# A nanobody against thioredoxin from Chitinophaga skermanii

Target thioredoxin: MIFVTSDNRFESDVLYVDKLVLVDVVAEWCRPCKEMRPIMEELAKTFAGKLIVGLIDLDSNPKTAKHYKIHSIPTFLLFKNGKLVEKIVGAHPMAEFVKHIEKHGSV

Starting nanobody (VHH): EVKLVESGGGLVQPGGSLRLSCAASGSTRGVVSMGWYRQTPGKQRDLVADILDSGEADYGDSVKGRFTISRDNTKNTVYLQMNSLKPEDTAVYYCYGEVFLGPDYWGQGTQVTVSS

Predicted structure:
């Protein structure tokens, strides 16, 4: 299951979570972001219990965009125990995300 | 609570170099980036450089190509290598730690003076 977060909830939803958290930075106008959604859902299912997958809207959450230097979307932020360990810019096949998740997690 | 301790400022001739250090201690989990601002009397603090935990860095336009920010995550320390210093670089340099929610953390400042 993919959760939705925001600037005001980001600390509790992402930074103070003791798991891998993958945050998908998106916007309504972004077609590639929508095309990536099935991959994000499959990752959440495949790594259930070890990975949490979240979503944040760029346009309504300027603090997240500023803090993590988001200049294009989709962008994916992978956190391990609250620390940013990967920033993945653009659309990618599922195998690329699996590689990053396995690199930072003992699945 | 995050505590930031700067070092490395001083007096240097034009064209010279300095290296600033900033060590962070305490509860650093909520800190999303670290970096340097500088301030001349009567002006606002201007971004010099900042860096994410991932190593991604940004620079102010006036220092790009001359200054390099880096970090050592094992020591929670950031460094600013300042090369080809100009009199215009004279300022108090502040380390900062950017927090997602709440006020950012600031060091006490260190003076850099570029003068013959």
């Amino acid at each position: 299951m993919i959760f939705v977060t925001s600037d005001n909830r980001f600390e509790s939803d992402v930074l103070y979570v003791d798991k891998l958290v993958l945050v998908d930075v998106v916007a309504e106008w972004c077609r590639p972001c929508k095309e990536m959604r099935p991959i994000m859902e499959e990752l959440a299912k495949t790594f259930a219990g070890k990975l949490i997958v979240g979503l944040i809207d760029l346009d309504s959450n300027p603090k997240t965009a500023k803090h993590y230097k988001i200049h294009s979307i989709p962008t994916f932020l992978l956190f391990k125990n609250g620390k940013l360990v990967e920033k993945i810019v653009g659309a990618h096949p599922m195998a690329e995300f699996v590689k990053h998740i396995e690199k930072h997690g003992s699945v | 609570e995050v505590k930031l301790v700067e070092s490395g400022g001083g007096l240097v001739q034009p064209g010279g170099s300095l290296r600033l250090s900033c060590a962070a201690s305490g509860s650093t989990r909520g800190v999303v980036s670290m970096g340097w601002y500088r301030q001349t009397p009567g002006k606002q603090r201007d971004l010099v450089a900042d860096i994410l935990d991932s190593g991604e860095a940004d620079y102010g336009d006036s220092v790009k190509g001359r200054f390099t920010i880096s970090r050592d995550n094992t020591k929670n320390t950031v460094y600013l290598q300042m090369n080809s210093l100009k009199p215009e670089d004279t300022a108090v340099y502040y380390c900062y730690g950017e927090v997602f929610l709440g006020p950012d953390y600031w060091g006490q400042g260190t003076q850099v003076t570029v003068s013959s």

The site included a helical surface of the target (D7, F10, E11, L15, Y16, K63, T64, H67, Y68), a strand (K83, L84, V85, K87) and nearby loop residues such as D18, K69 and N81. The nanobody's CDR3 lay against the helices, CDR2 faced K69 and the strand, and CDR1 reached toward Y16 and D18. Numbering is sequential along each chain, with no antibody scheme applied.

All structures and binding outcomes here were computed, not measured. Every substitution was made in the binder, and each trial was compared with the baseline, the best design up to that point.

## Trial 1: R29F and F100S

R29F with F100S sharply reduced predicted binding, and the pair was dropped. In CDR1, R29 had formed a salt bridge with target D18 and hydrogen bonds to the backbone of L15, V17 and N81. In CDR3, F100 had rested among target F10, L15, T64, H67 and Y68. The variant could not be placed reliably, and either the lost charge or the lost ring might have been responsible.

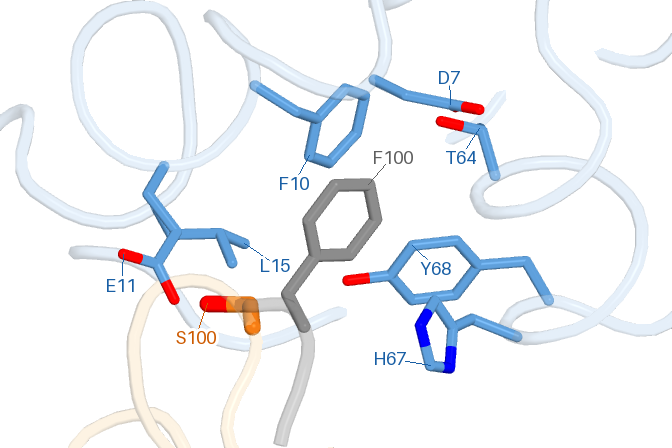
F100S laid onto the baseline pose near target F10, L15, H67 and Y68, with the old side chain gray, the new one orange and target residues blue. These views use one predicted model apiece and draw its polar contacts as dashes; the discussion ignores those that don't recur across predictions.

## Trial 2: R29S

R29S alone came out far behind in the prediction and gave no dependable binding geometry. Serine is uncharged and probably too short to reach target D18 or the backbone groups that arginine had engaged. R29 was kept.

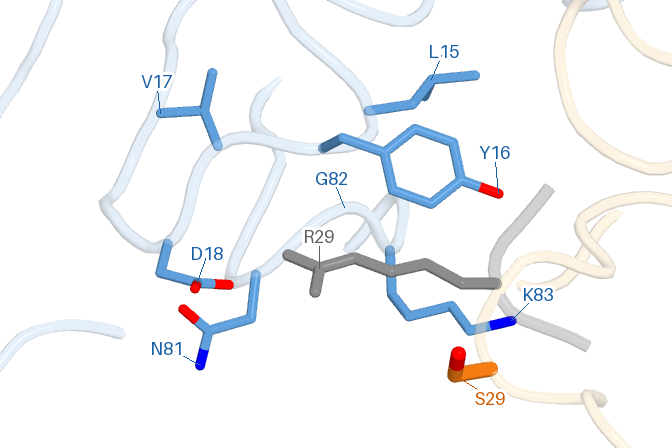
R29S laid onto the baseline pose, with target L15, Y16, D18 and N81.

## Trial 3: G30R

G30R improved predicted binding and became the baseline. Glycine at this CDR1 position had only grazed target Y16, whereas arginine lay against Y16 and E11 and formed a salt bridge with E11. A long cationic side chain plausibly suited this pairing of a ring and an acid. Binder L101 also gained contact with target K63 and a backbone hydrogen bond to H67, although framework R71 came close to the like-charged target K83.

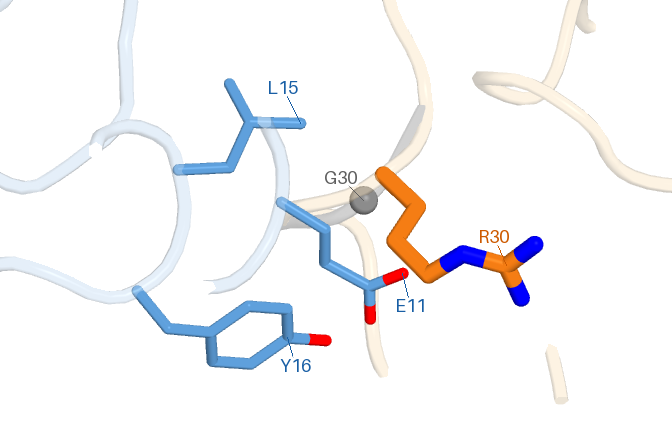
G30R beside target E11, L15 and Y16.

## Trial 4: R29N and E98P

Together, R29N and E98P underperformed badly in silico, leaving no trustworthy pose, and neither was kept. Asparagine could not supply the charge that R29 had offered target D18. In CDR3, proline could not reproduce the hydrogen bond from E98 to target H67 and may have constrained the loop. The two effects could not be separated.

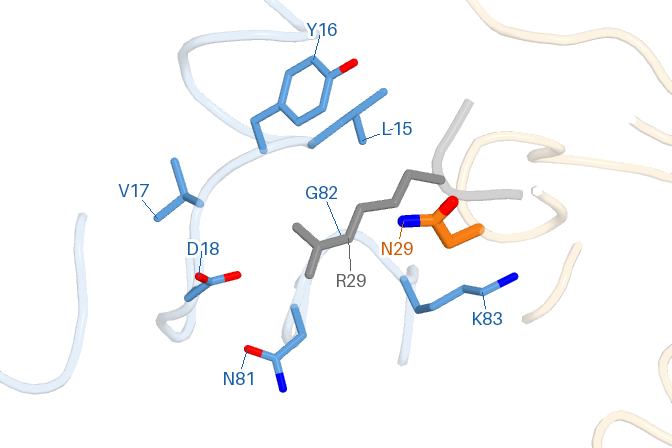
R29N with target L15, Y16, D18 and N81.

## Trial 5: D53W, F100I and L101A

The combination of D53W, F100I and L101A came out ahead in the prediction, and all three entered the baseline. In CDR2, W53 replaced a salt bridge to target K83 with packing, as an indole can do along a lysine's hydrocarbon chain. I100 retained target F10, H67 and Y68 and reached D7, but lost L15 and T64. A101 gave up leucine's contacts with target K63 and H67.

Elsewhere, binder R71 no longer sat close to target K83, and binder L52 regained contact with target Y68. No single substitution could be credited.

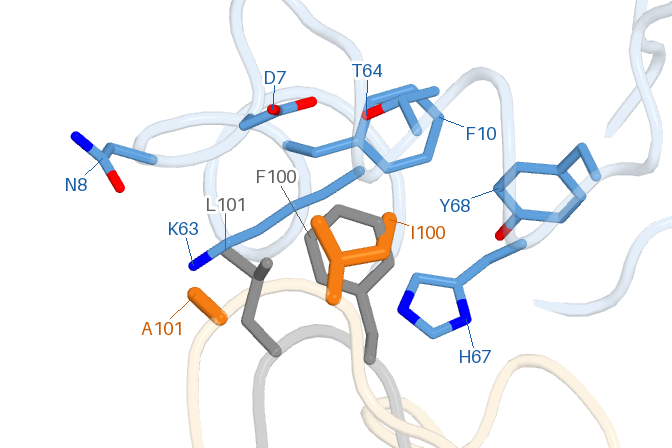
F100I and L101A among target D7, F10, K63, H67 and Y68.

## Trial 6: R30Y and E56V

R30Y plus E56V was predicted to impair binding severely, and the baseline stood. Both salt bridges were forfeited: that of binder R30 with target E11, and that of E56, in CDR2, with target K87. With no credible model of the complex, it was unclear which change mattered more.

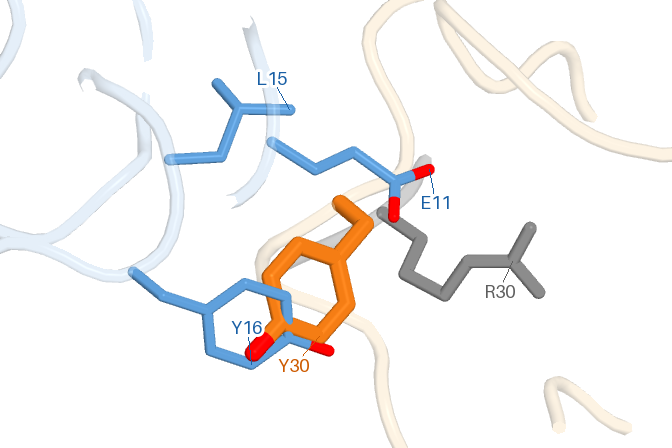
R30Y laid onto the baseline pose near target E11, L15 and Y16.

## Trial 7: W53G and I100Y

With W53G and I100Y, predicted binding was essentially unchanged, so neither was adopted. Y100 restored packing against target L15 and T64 and added hydrogen bonds to T64 and the backbone of D7. G53 lost the contact with target K83, and neighboring binder S54 lost its backbone hydrogen bond with target L84. A gain in CDR3 may have offset a loss in CDR2.

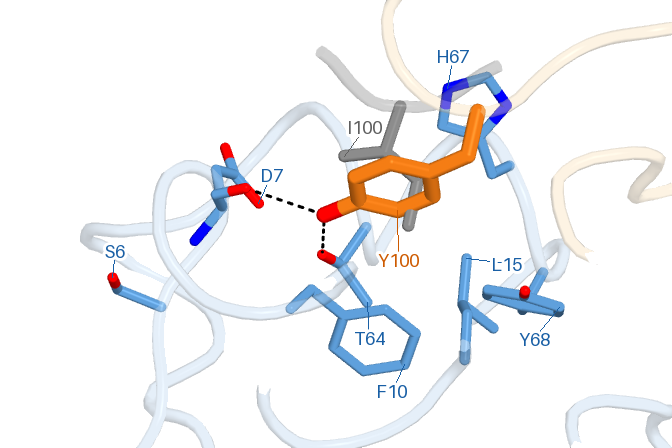
I100Y with target D7, F10, L15, T64, H67 and Y68.

## Trial 8: R29E and D58R

The charge reversals R29E and D58R fell far behind in the prediction and were discarded. No convincing pose emerged. On the baseline geometry, E29 would have faced the acidic target D18, and R58, in CDR2, the basic target K69. Two salt bridges had thus become likely repulsions.

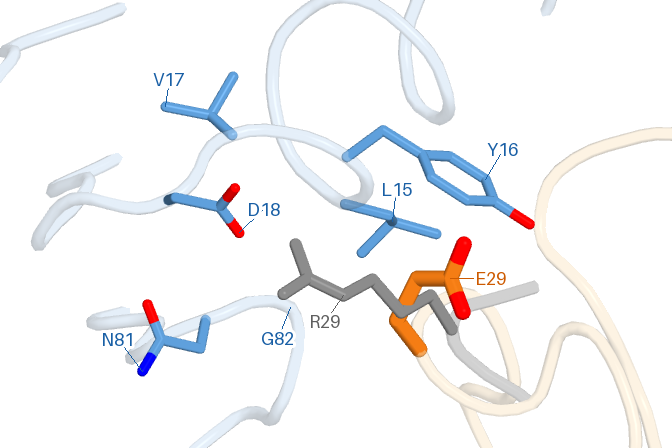
R29E laid onto the baseline pose, with target L15, Y16, D18 and N81.

## Trial 9: I100Y and A101L

I100Y paired with A101L outperformed the baseline in silico, and both were carried forward. Tyrosine again packed among target F10, L15, T64, H67 and Y68, with hydrogen bonds to T64 and the D7 backbone. A ring tipped with a hydroxyl seemed well matched to this hydrophobic patch and its polar rim. Where alanine had made little contact, the restored L101 touched target K63 and hydrogen-bonded to H67 through its backbone.

CDR2 lost some packing, but unlike in trial 7 it kept W53. The gain could not be assigned to either substitution alone.

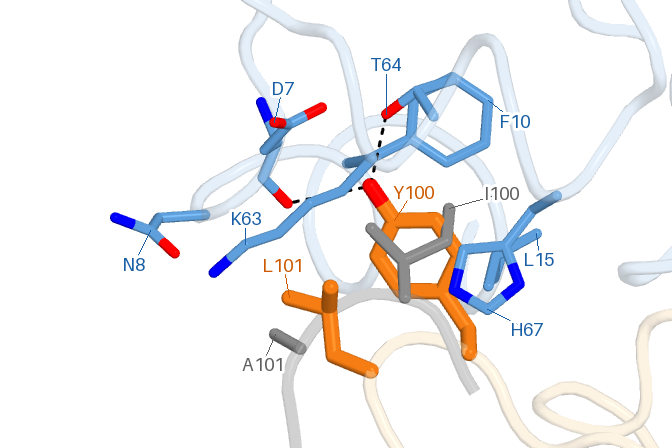
I100Y and A101L with target D7, F10, K63, T64 and H67.

## Trial 10: R30K

R30K left predicted binding about level, and arginine stayed. Lysine preserved the packing against target E11 and Y16 without forming the salt bridge. That particular bond therefore appeared dispensable when the side chain remained long, flexible and positive.

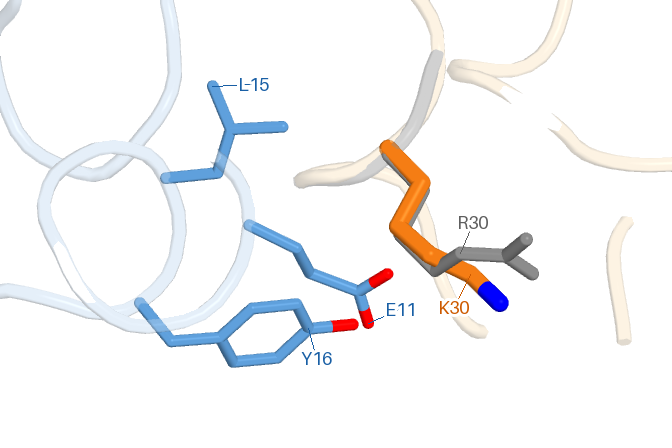
R30K next to target E11, L15 and Y16.

## Trial 11: D58N

D58N made no appreciable difference in the prediction and was not adopted. The salt bridge to target K69 gave way to a glancing contact. Binder D50 had also been paired with K69, which may have made a second acid redundant.

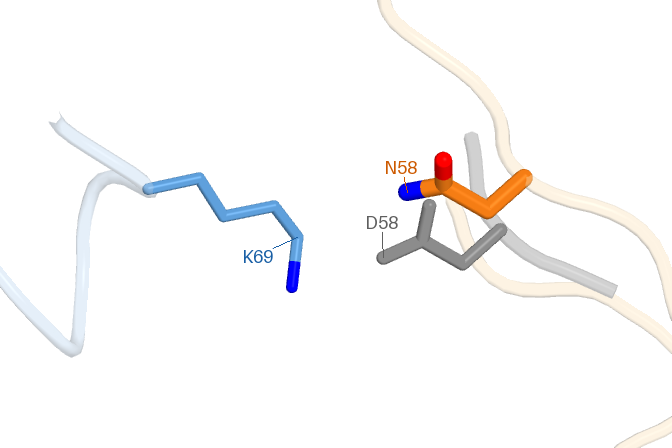
D58N and target K69.

## Trial 12: V32F, Y100T and L101P

Predicted binding dropped steeply with V32F, Y100T and L101P, and all were set aside. In CDR1, V32 had sat against target H67 and Y68, where phenylalanine might not fit. T100 lacked tyrosine's ring, and proline may have distorted the backbone through which L101 had bonded to target H67. No reliable pose was available to distinguish these possibilities.

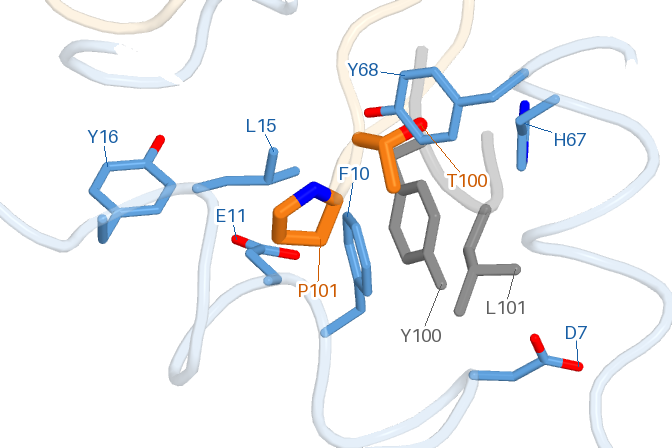
Y100T and L101P laid onto the baseline pose near target F10, L15, H67 and Y68.

## Trial 13: V32I

V32I underperformed by a wide margin in silico, so valine remained. Isoleucine still touched target H67 and Y68, but binder Y100 lost contact with Y68, and binder R29 with target G82. The extra methylene may have crowded a snug junction, though these modest shifts did not fully explain so large a drop.

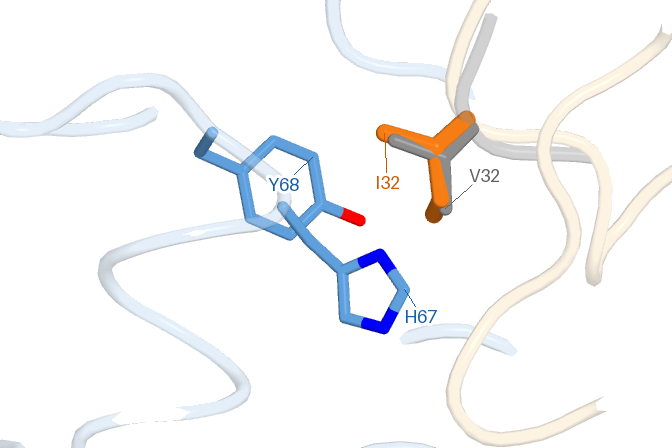
V32I against target H67 and Y68.

## Trial 14: S27N, R30L and E98L

S27N, R30L and E98L together greatly reduced predicted binding and were not retained. In CDR1, N27 gained a hydrogen bond to target Y16, which serine had only brushed. Both leucines preserved the earlier packing, but L30 lost the salt bridge with target E11, and L98 the hydrogen bond to H67. Placing nonpolar groups against polar partners was a plausible cause, although no substitution was isolated.

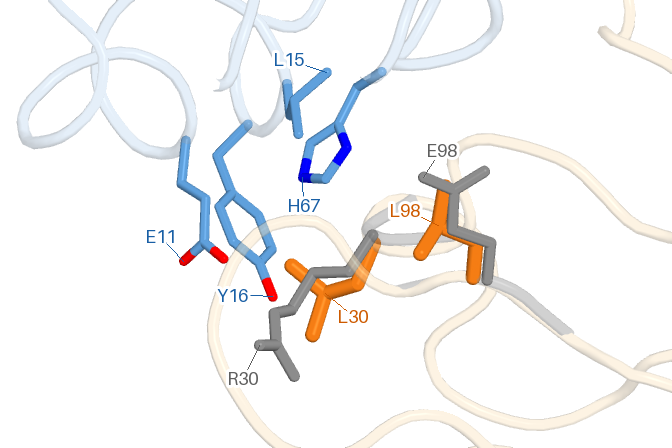
R30L and E98L with target E11, Y16 and H67.

## Trial 15: R30Y

On its own, R30Y finished far behind in the prediction, with no dependable pose, and was rejected. It could therefore have accounted for trial 6 without E56V. Since glycine and lysine had both been accommodated here, the missing salt bridge seemed an incomplete explanation. A rigid, bulky ring may have fitted poorly beside target E11 and Y16.

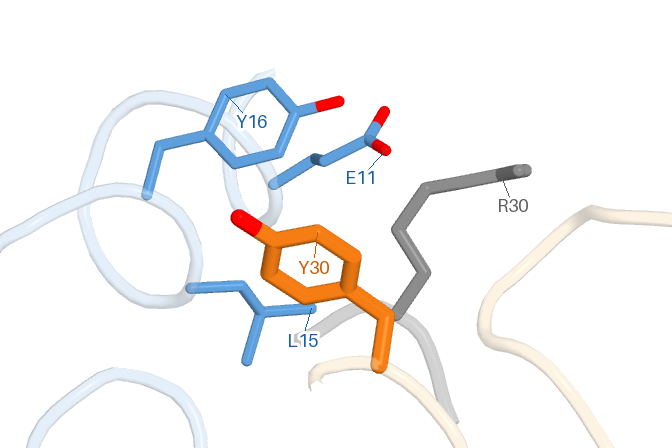
R30Y laid onto the baseline pose beside target E11, L15 and Y16.

## Trial 16: S54D

S54D was predicted to impair binding strongly, and serine was kept. This CDR2 position retained its packing and backbone hydrogen bond with target L84 and even added contact with V85, so the contacts did not explain the result. Partial burial of a carboxylate, or repulsion from nearby target E86, was possible.

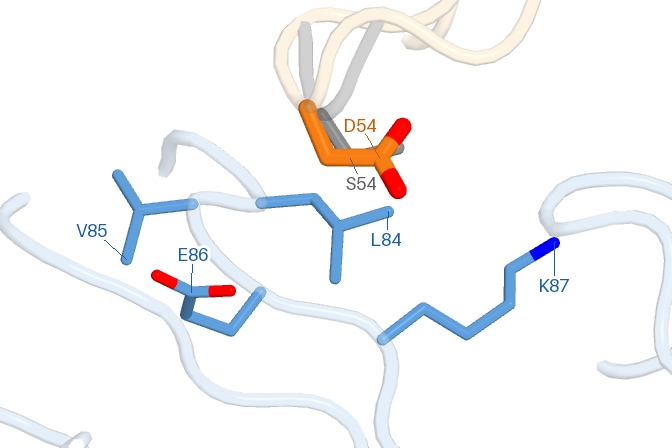
S54D along target L84, V85, E86 and K87.

## The final design

The design from trial 9 was the best overall, far ahead of the start in predicted binding and with a confidently modelled interface. Its net substitutions were G30R, D53W and F100Y, since position 101 had returned to leucine.

Final nanobody: EVKLVESGGGLVQPGGSLRLSCAASGSTRRVVSMGWYRQTPGKQRDLVADILWSGEADYGDSVKGRFTISRDNTKNTVYLQMNSLKPEDTAVYYCYGEVYLGPDYWGQGTQVTVSS

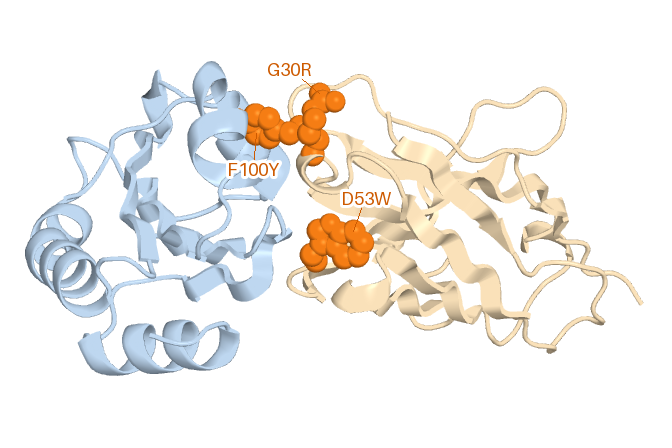
The whole final complex, with the target pale blue, the binder pale orange and side chains that differ from the start as orange spheres.

## What the predictions favored at this site

In CDR1, the predictions favored arginine at binder position 29, reaching target D18 and the nearby backbone; every variant lacking it fared far worse. Position 30 suited arginine or lysine against target E11 and Y16, and position 32 a compact valine against H67 and Y68.

In CDR3, the best design placed tyrosine at 100 in the patch formed by target F10, L15, T64, H67 and Y68, flanked by L101 and the hydrogen-bonding E98. Phenylalanine and isoleucine were also accommodated at 100. In CDR2, it kept W53 against target K83, a small neutral S54 at L84, and the acids D50 and E56 facing K69 and K87, while the charge at 58 appeared optional. Support for W53, E98, Y100 and L101 came only from combined changes, and D50 was never varied.

The clearest things to avoid, according to the predictions, were loss of R29, tyrosine at 30, added bulk at 32 and aspartate at 54. Prolines in CDR3, small polar residues at 100 and charge reversals also accompanied large predicted losses, though only alongside other substitutions.